# Side-chain changes in a minibinder against a Paramecium SPRY domain-containing protein

Target, a SPRY domain-containing protein from Paramecium: MELDKVNFLSFYSFQIHQYNKTLTFSNTYKHSECQVSEAAKLVSSVGNSGYYFCVCEQAIPKTGKIQFTFQILTGSEWFVGIGFRDIMQKNNFGNCYNAGYGTYLIDNHCRSWSHHNKDVHDKYLSFKFTNNDIIRMEVSIEDKYIKWSRQNNPQLTFVQLAIDTSQELYPCVGFYQTAQIKILDCAIV

Starting minibinder: MTRRTVETDRYTLTAEADRDSDSGNPALQVAIGPPGDTDDLGSSSWFEFELRSDDEDELEEIREGLLEFVDEATADELIEAVRELAR

Predicted starting complex, target first:
């Protein structure tokens, strides 16, 4: 066993543990109508007339496949995906589903949304989901994709989008009006 | 089973109606990539629409999604292929 290999493995194990342990919604990088609670694992929109977005505090690692699990709680319209934090902030974390507004998303009305690819933006290419559903989201910066599925049968229905990886990407969620989403888990594959 | 390819100046779309190999349910798999190439992981997107019941409302939702990319005749052919699998 090489000393360099042992040190390398220990370093990566520590980074993986820290990311899994600390993934949280940001109390700063969010729309003002979003409230973060429950050790920053829950985000609640209290707005009543618009679309509001919140990012996670930690950037997605540039290596490996990262699987995120979000539980859909209260509300009627939700977005789940990733985004360019600086671009979303420039738009005050409002209406971030728009083309060029920095996100890659699905919503519960079967639509996919892409920051850069108009051919898959605002298209009926996703699946329905609702209250209490658990959405699995897999991201690979290396392979330049994001893939969503429902957790209880992830091979049955999925959406996979090509993504622009030229800037740091963050997990994010969005809401129409009053709604809630919760981080359940994340893991490196 | 039933497969169709649509080429445009902006993208190539391939749609295939067949049973999902894991569930056995009728499904439509769609790949959208750059013109002439749907196999590049970094530039292509893939979608699967699965019919979980024989509800015609589900088929119409899939058809509406297809109509954003293909003409009505192509969409109807793909939907009929999914419907035949559901028998």
């Amino acid at each position: 066993m090489e000393l360099d290999k042992v040190n390398f493995l220990s370093f990566y194990s520590f980074q993986i543990h820290q990311y899994n342990k600390t993934l949280t919604f940001s109390n700063t990088y969010k729309h003002s109508e979003c409230q973060v609670s429950e050790a920053a694992k829950l985000v609640s929109s209290v707005g009543n007339s618009g679309y509001y977005f919140c990012v996670c505090e930690q950037a997605i690692p540039k290596t490996g496949k990262i699987q995120f699990t979000f539980q859909i709680l209260t509300g009627s319209e939700w977005f789940v995906g990733i985004g360019f934090r600086d671009i979303m902030q420039k738009n005050n974390f409002g209406n971030c589903y728009n083309a060029g507004y920095g996100t890659y998303l699905i919503d519960n009305h079967c639509r996919s949304w892409s920051h850069h690819n108009k051919d898959v933006h605002d298209k009926y290419l996703s699946f329905k989901f609702t209250n209490n559903d658990i959405i699995r989201m897999e991201v690979s910066i290396e392979d330049k994709y994001i893939k969503w599925s429902r957790q209880n049968n992830p091979q049955l229905t999925f959406v996979q989008l090509a993504i622009d990886t030229s800037q740091e990407l963050y997990p994010c969620v969005g809401f129409y009006q009053t709604a809630q989403i919760k981080i359940l888990d994340c893991a490196i594959v | 089973m039933t497969r169709r390819t649509v080429e445009t100046d902006r993208y190539t779309l391939t749609a295939e109606a067949d049973r999902d190999s894991d569930s056995g349910n009728p499904a439509l798999q769609v790949a959208i990539g750059p013109p002439g190439d749907t196999d590049d992981l970094g530039s292509s997107s893939w979608f699967e629409f699965e019919l979980r019941s024989d509800d015609e409302d589900e088929l119409e939702e899939i058809r509406e999604g297809l109509l954003e990319f293909v003409d009505e005749a192509t969409a109807d052919e793909l939907i009929e292929a999914v419907r035949e699998l559901a028998r």

All structures and outcomes described here were predicted by computer, and none has been tested in the laboratory.

(1) The first design applied W46->Q to the starting sequence, which served as the template. W46, in the binder's fourth strand, shared a backbone hydrogen bond with target Q160 and rested against that residue. The design ranked level with the template and was not kept. Glutamine preserved the hydrogen bond but not the packing, and binder I32 lost contact with target V120. The aromatic ring itself therefore seemed dispensable.

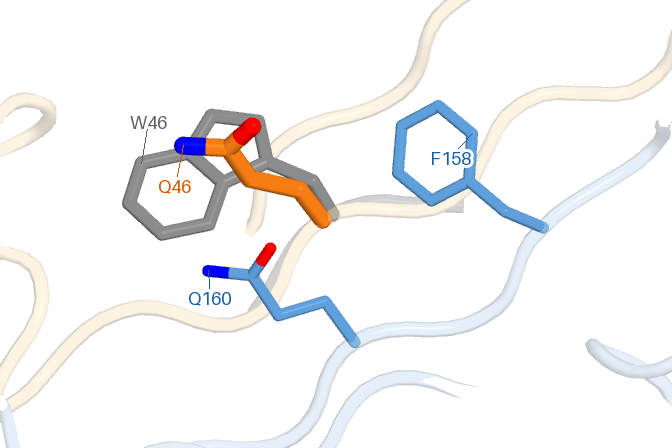
W46->Q beside target F158 and Q160, with the old side chain in gray, the new one in orange and target residues in blue. Here and below, any dashes link polar atoms that lie close in one sampled model; the text goes by what most predictions agree on, which may be fewer bonds.

(2) S45->T added a methyl group in the same strand, where the serine lay against target L161 and hydrogen-bonded to the backbone of target A162. This design ranked lower. Its position on the target could not be predicted with confidence, leaving no contacts to interpret. Threonine retains a hydroxyl, so one possibility was that the site had little room for a branched side chain.

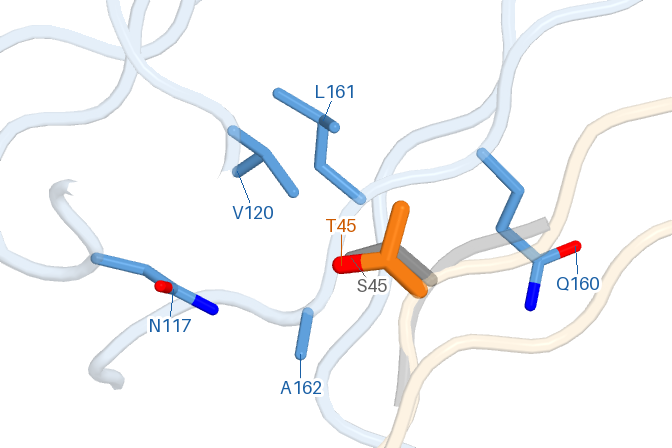
S45->T with target N117, V120, Q160, L161 and A162.

(3) L41->R altered a binder loop residue that only grazed target D143, K144 and A162. The ranking was essentially unchanged, and the template stayed. The arginine lay against target Y145, while binder R52 picked up a contact with target P154. This peripheral position appeared to accept a long, charged side chain without profiting from it.

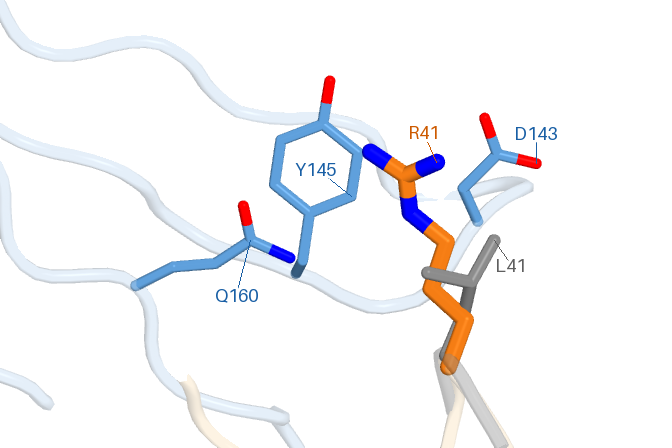
L41->R with target D143, Y145 and Q160.

(4) E48->Q removed a negative charge from the fourth strand, at a residue that paired with target F158 through the backbone and also leaned against it. The design ranked far higher and became the template. Glutamine kept both interactions. Elsewhere, binder R52 met target P154, and binder E68 hydrogen-bonded to the backbone of target Y124. Since the local contacts were the same, the gain may have come from a neutral amide being less costly than a carboxylate to shield from water beside a phenylalanine.

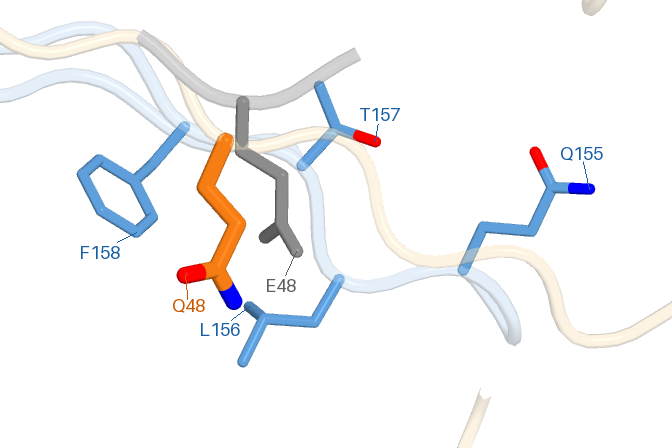
E48->Q with target Q155, L156, T157 and F158.

(5) E61->K reversed a charge in the binder's first helix, where the glutamate touched target K128 and formed a salt bridge with it. The result ranked higher, making E48->Q/E61->K the template. The lysine lay along target C110 and Y124, and binder E58 now contacted target K128 and hydrogen-bonded to its backbone. Binder R52 left target P154 and Q155 and approached the like-charged target R150, while binder E68 lost its bond to target Y124. Nonpolar contact along the longer side chain, together with the new role of E58, probably outweighed these costs.

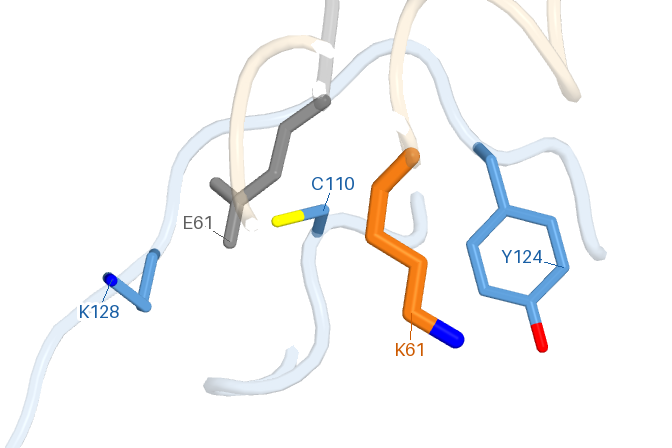
E61->K with target C110, Y124 and K128.

(6) In the same helix, I62->T replaced an isoleucine that made only light contact with target Y124, L125 and S126. The design fell below the template. Threonine still brushed Y124 and L125, and binder Q48 gained a hydrogen bond to the backbone of target L156, but binder E58 no longer rested on target K128. A smaller, more polar residue may have given the helix poorer support over this largely hydrophobic patch.

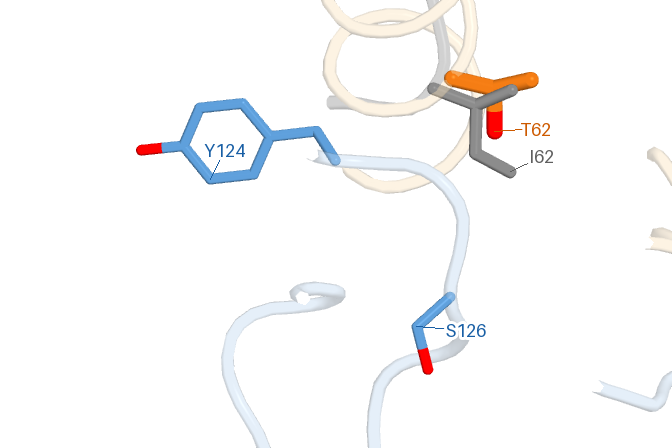
I62->T with target Y124 and S126.

(7) F69->L exchanged an aromatic side chain for an aliphatic one farther along the helix, where the ring lay against target K123 and L125. It ranked lower. Leucine reached only L125, and binder E58 lost its packing and hydrogen bond with target K128 as well as a salt bridge with target R150. The broad ring may have helped seat the whole helix, which would account for losses several turns away.

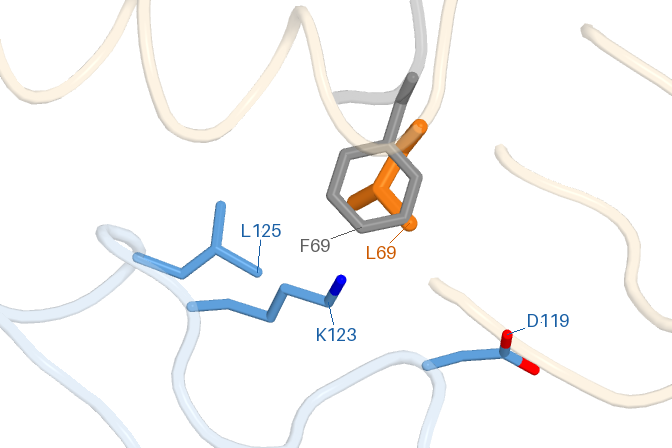
F69->L with target D119, K123 and L125.

(8) W46->S put a small polar residue in place of the tryptophan that paired with, and rested against, target Q160. The design ranked far below the template. The backbone hydrogen bond survived, but the packing disappeared, as did that between binder E58 and target K128. Glutamine had lost the same local contact without penalty on the earlier template, so contacts alone did not explain the drop. Serine may have been too short to cover or stabilize the paired strands.

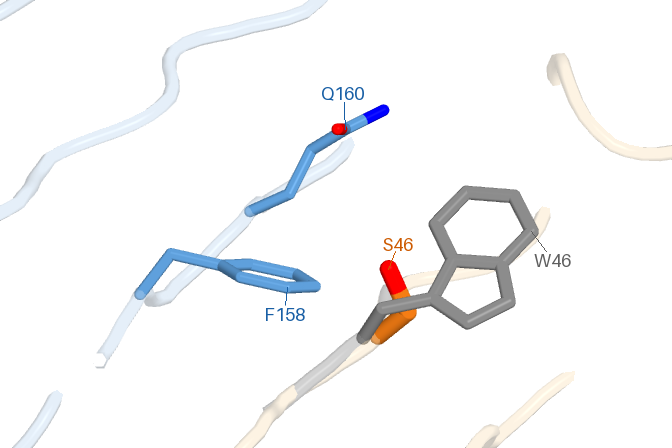
W46->S with target F158 and Q160.

(9) E58->N shortened and neutralized a residue of the first helix. The glutamate had contacted target F127 and K128, hydrogen-bonded to the K128 backbone and formed a salt bridge with target R150. This design ranked higher, and the template became E48->Q/E58->N/E61->K. Asparagine gave up the salt bridge but kept the packing and bonded to the backbones of both target S126 and K128. An amide can donate as well as accept hydrogen bonds, which likely suited this exposed backbone. Binder L41 and F47 also gained contacts with target D143 and S112, respectively, and binder Q48 bonded to the target L156 backbone, although binder F69 left target L125.

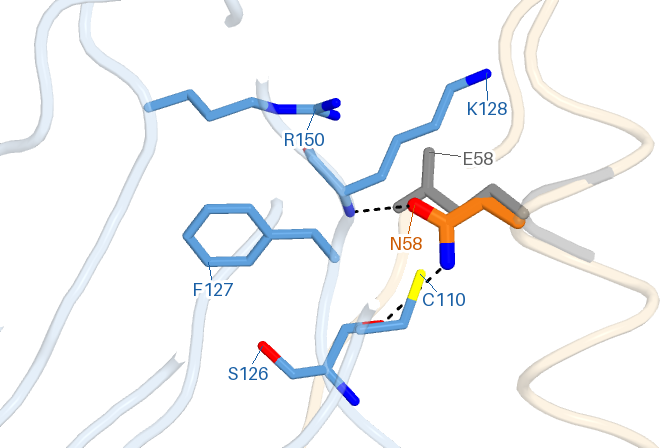
E58->N with target C110, S126, F127, K128 and R150.

(10) Y11->M changed a binder loop residue whose ring rested against target D119. A lower ranking followed. Methionine scarcely reached D119, and binder F47 lost target S112, V120 and L161 while gaining target S126. Binder E68 also settled against target K123. The rigid tyrosine may have braced this edge of the interface, and so kept F47 in place, better than a flexible chain could.

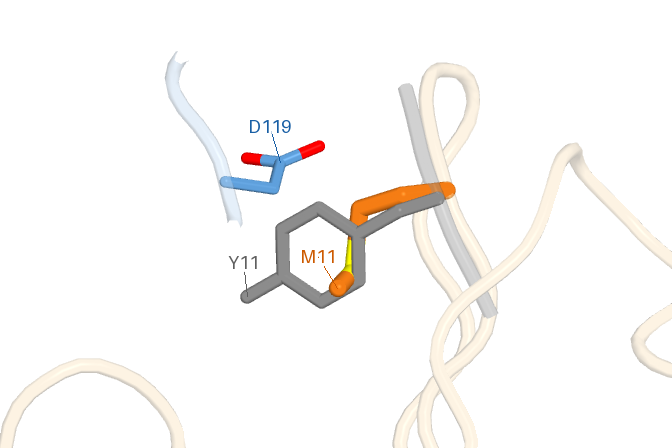
Y11->M with target D119.

(11) N58->P placed a proline at the helix position that bonded to the backbones of target S126 and K128 and touched target F127 and K128. The design ranked far lower. Proline made no lasting contact with the target, and binder D20, L41 and F47 lost target L156, D143 and S112, respectively. New contacts from binder F49, E64 and E68 to target L125, Y124 and K123 did not compensate. Unlike glutamate and asparagine, proline has no polar side chain to engage the target backbone, and it may also have distorted the helix.

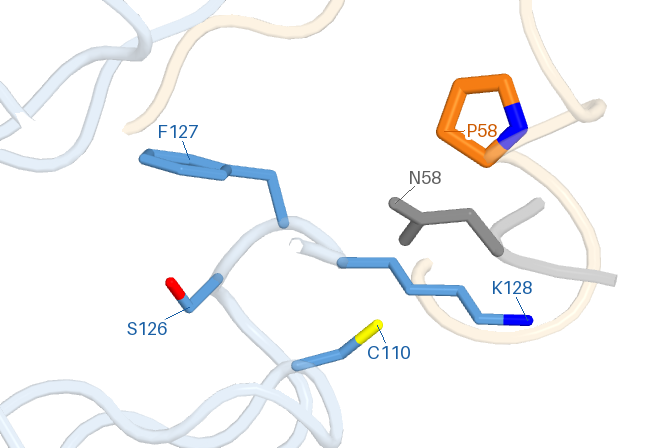
N58->P with target C110, S126, F127 and K128.

(12) G65->D introduced a charged side chain where the first helix passed target Y124 and L125 with minimal contact. It ranked far below the template. The aspartate met target K123 and Y124 and bonded to the Y124 backbone, and binder F69 reached target D119. However, binder Y11, I32 and L41 parted from target D119, V120 and D143, respectively. Glycine probably allowed a close approach, so that the added side chain made local contacts at the price of displacing the binder.

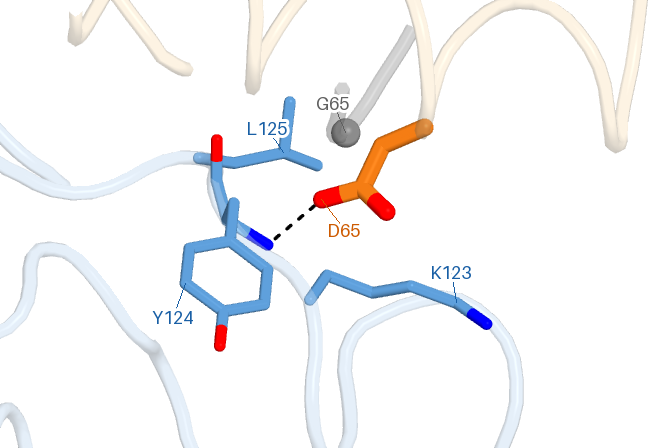
G65->D with target K123, Y124 and L125.

(13) K61->M removed the positive charge from the helix residue lying along target C110 and Y124. This design ranked about the same as the template, which was retained. Methionine made the same contacts as lysine. That supported the inference that the benefit over glutamate came from a long nonpolar stretch, or from losing the negative charge, and did not require a positive one.

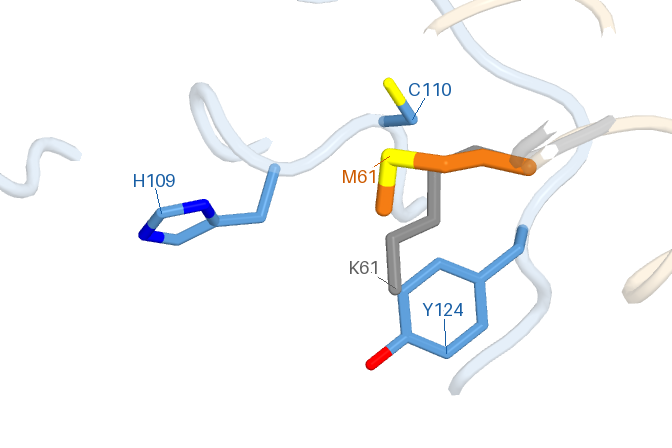
K61->M with target H109, C110 and Y124.

(14) D55->Y substituted a bulky ring for an aspartate in the loop before the first helix, just within reach of target R150. The ranking dropped steeply. Tyrosine found no stable partner on the target, and binder L41, F47 and Q48 lost their links to target D143, S112 and L156, respectively. Binder E50 instead paired with the target L156 backbone, and binder E68 and F69 gained target K123 and L125. Removing an acid near both the arginine and the positive end of the helix dipole may have unsettled the fit.

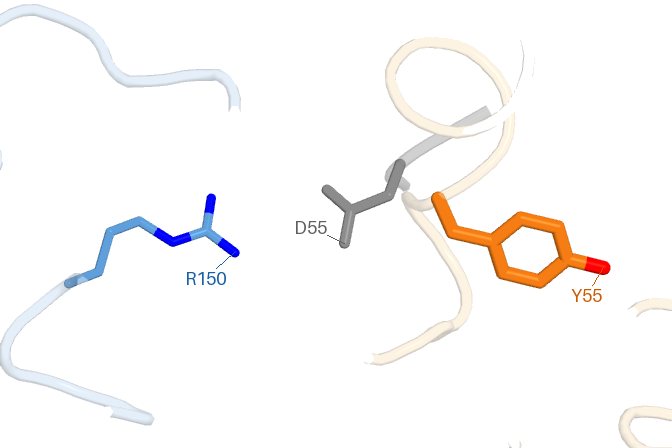
D55->Y with target R150.

(15) S45->A removed the hydroxyl from the strand residue that touched target L161 and bonded to the backbone of target A162. The design ranked far lower. Alanine kept neither interaction and lay against target V120 instead. Binder D20, I32 and L41 lost target L156, V120 and D143, while binder F47 and F69 gained target S126 and L125. Taken with the threonine result, this suggested that the position needed both a hydroxyl and a compact, unbranched shape.

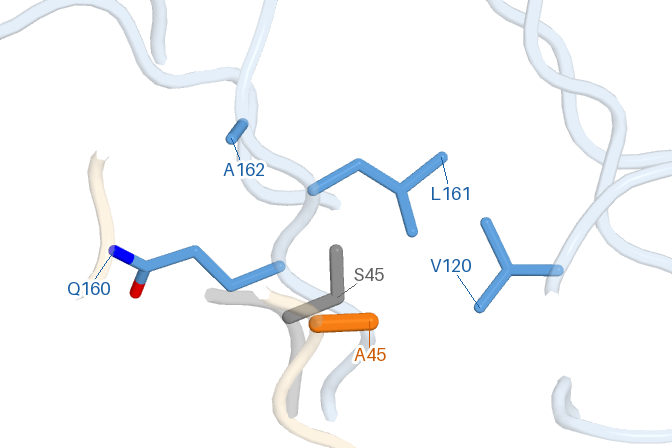
S45->A with target V120, Q160, L161 and A162.

(16) D55->E lengthened the acidic loop residue that lightly touched target R150. The design ranked on a par with the template and was not adopted. Glutamate formed a salt bridge with R150, but such pairs often contribute little at a solvent-exposed rim. Compared with tyrosine, the result suggested that keeping an acid here mattered more than completing the ion pair.

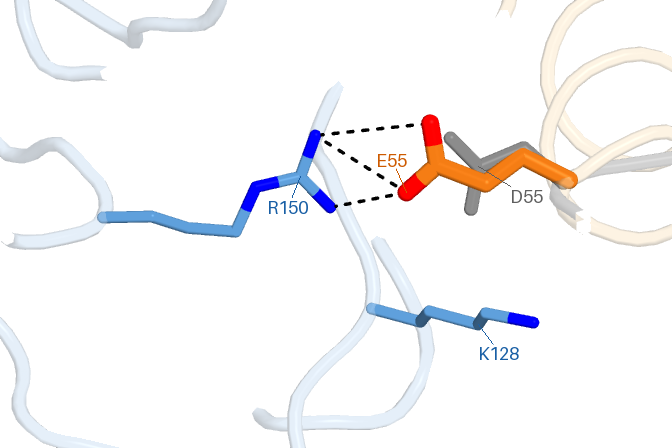
D55->E with target K128 and R150.

(17) S43->L placed a larger hydrophobic residue in the loop before the fourth strand, where the serine only skimmed target A162. It ranked lower. Leucine made no closer contact, and binder I32 and F47 lost target V120 and S112, although binder F69 regained target L125. The leucine was probably left exposed and may have altered how the loop led into the strand.

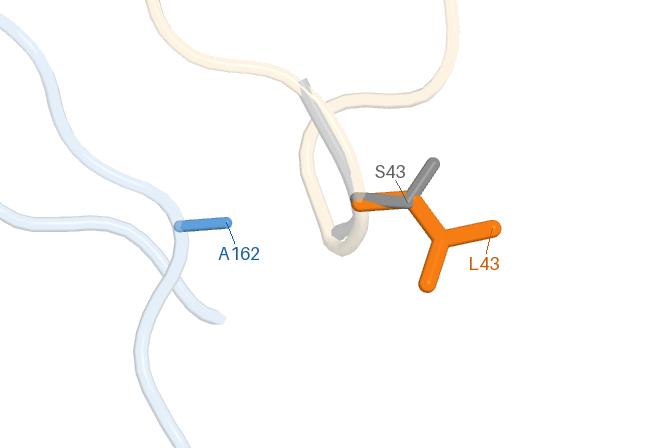
S43->L with target A162.

The best design was number 9, carrying E48->Q/E58->N/E61->K. It ranked far higher than the starting minibinder, and its interface was predicted with confidence.

Final sequence: MTRRTVETDRYTLTAEADRDSDSGNPALQVAIGPPGDTDDLGSSSWFQFELRSDDEDNLEKIREGLLEFVDEATADELIEAVRELAR

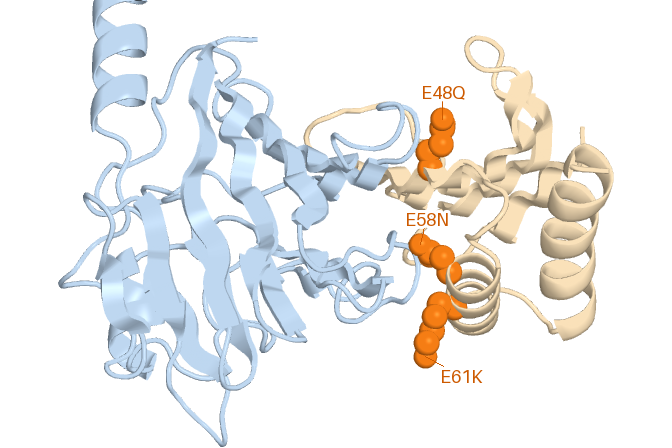
The final complex, with the target in pale blue, the binder in pale orange and side chains that differ from the start as orange spheres.

Overall, the predictions favored a binder strand paired through its backbone with target F158, Q160 and A162. Along that strand they favored serine at 45, a sizeable side chain at 46 and neutral glutamine over glutamate at 48. Binder F47, which was never varied, covered target S112, V120, L125, V159 and L161, and lost some of this contact in many lower-ranked designs.

On the helix, the predictions favored asparagine at 58 for the backbone of target S126 and K128, and a long side chain, lysine or methionine, at 61 against target C110 and Y124. They also favored isoleucine at 62 by target L125, glycine at 65 and phenylalanine at 69 against target K123. In the loops, tyrosine at 11 suited target D119, and either acid at 55 suited target R150.

The changes to avoid, by these predictions, were branching or loss of the hydroxyl at 45, serine at 46, proline at 58, aspartate at 65, and bulky hydrophobic residues at 43 or 55. Salt bridges were a poor guide: those at 58 and 61 were given up with a gain in rank, and one added at 55 made no appreciable difference. Close packing and hydrogen bonds to the target backbone appeared to count for more, provided they did not disturb the rest of the interface.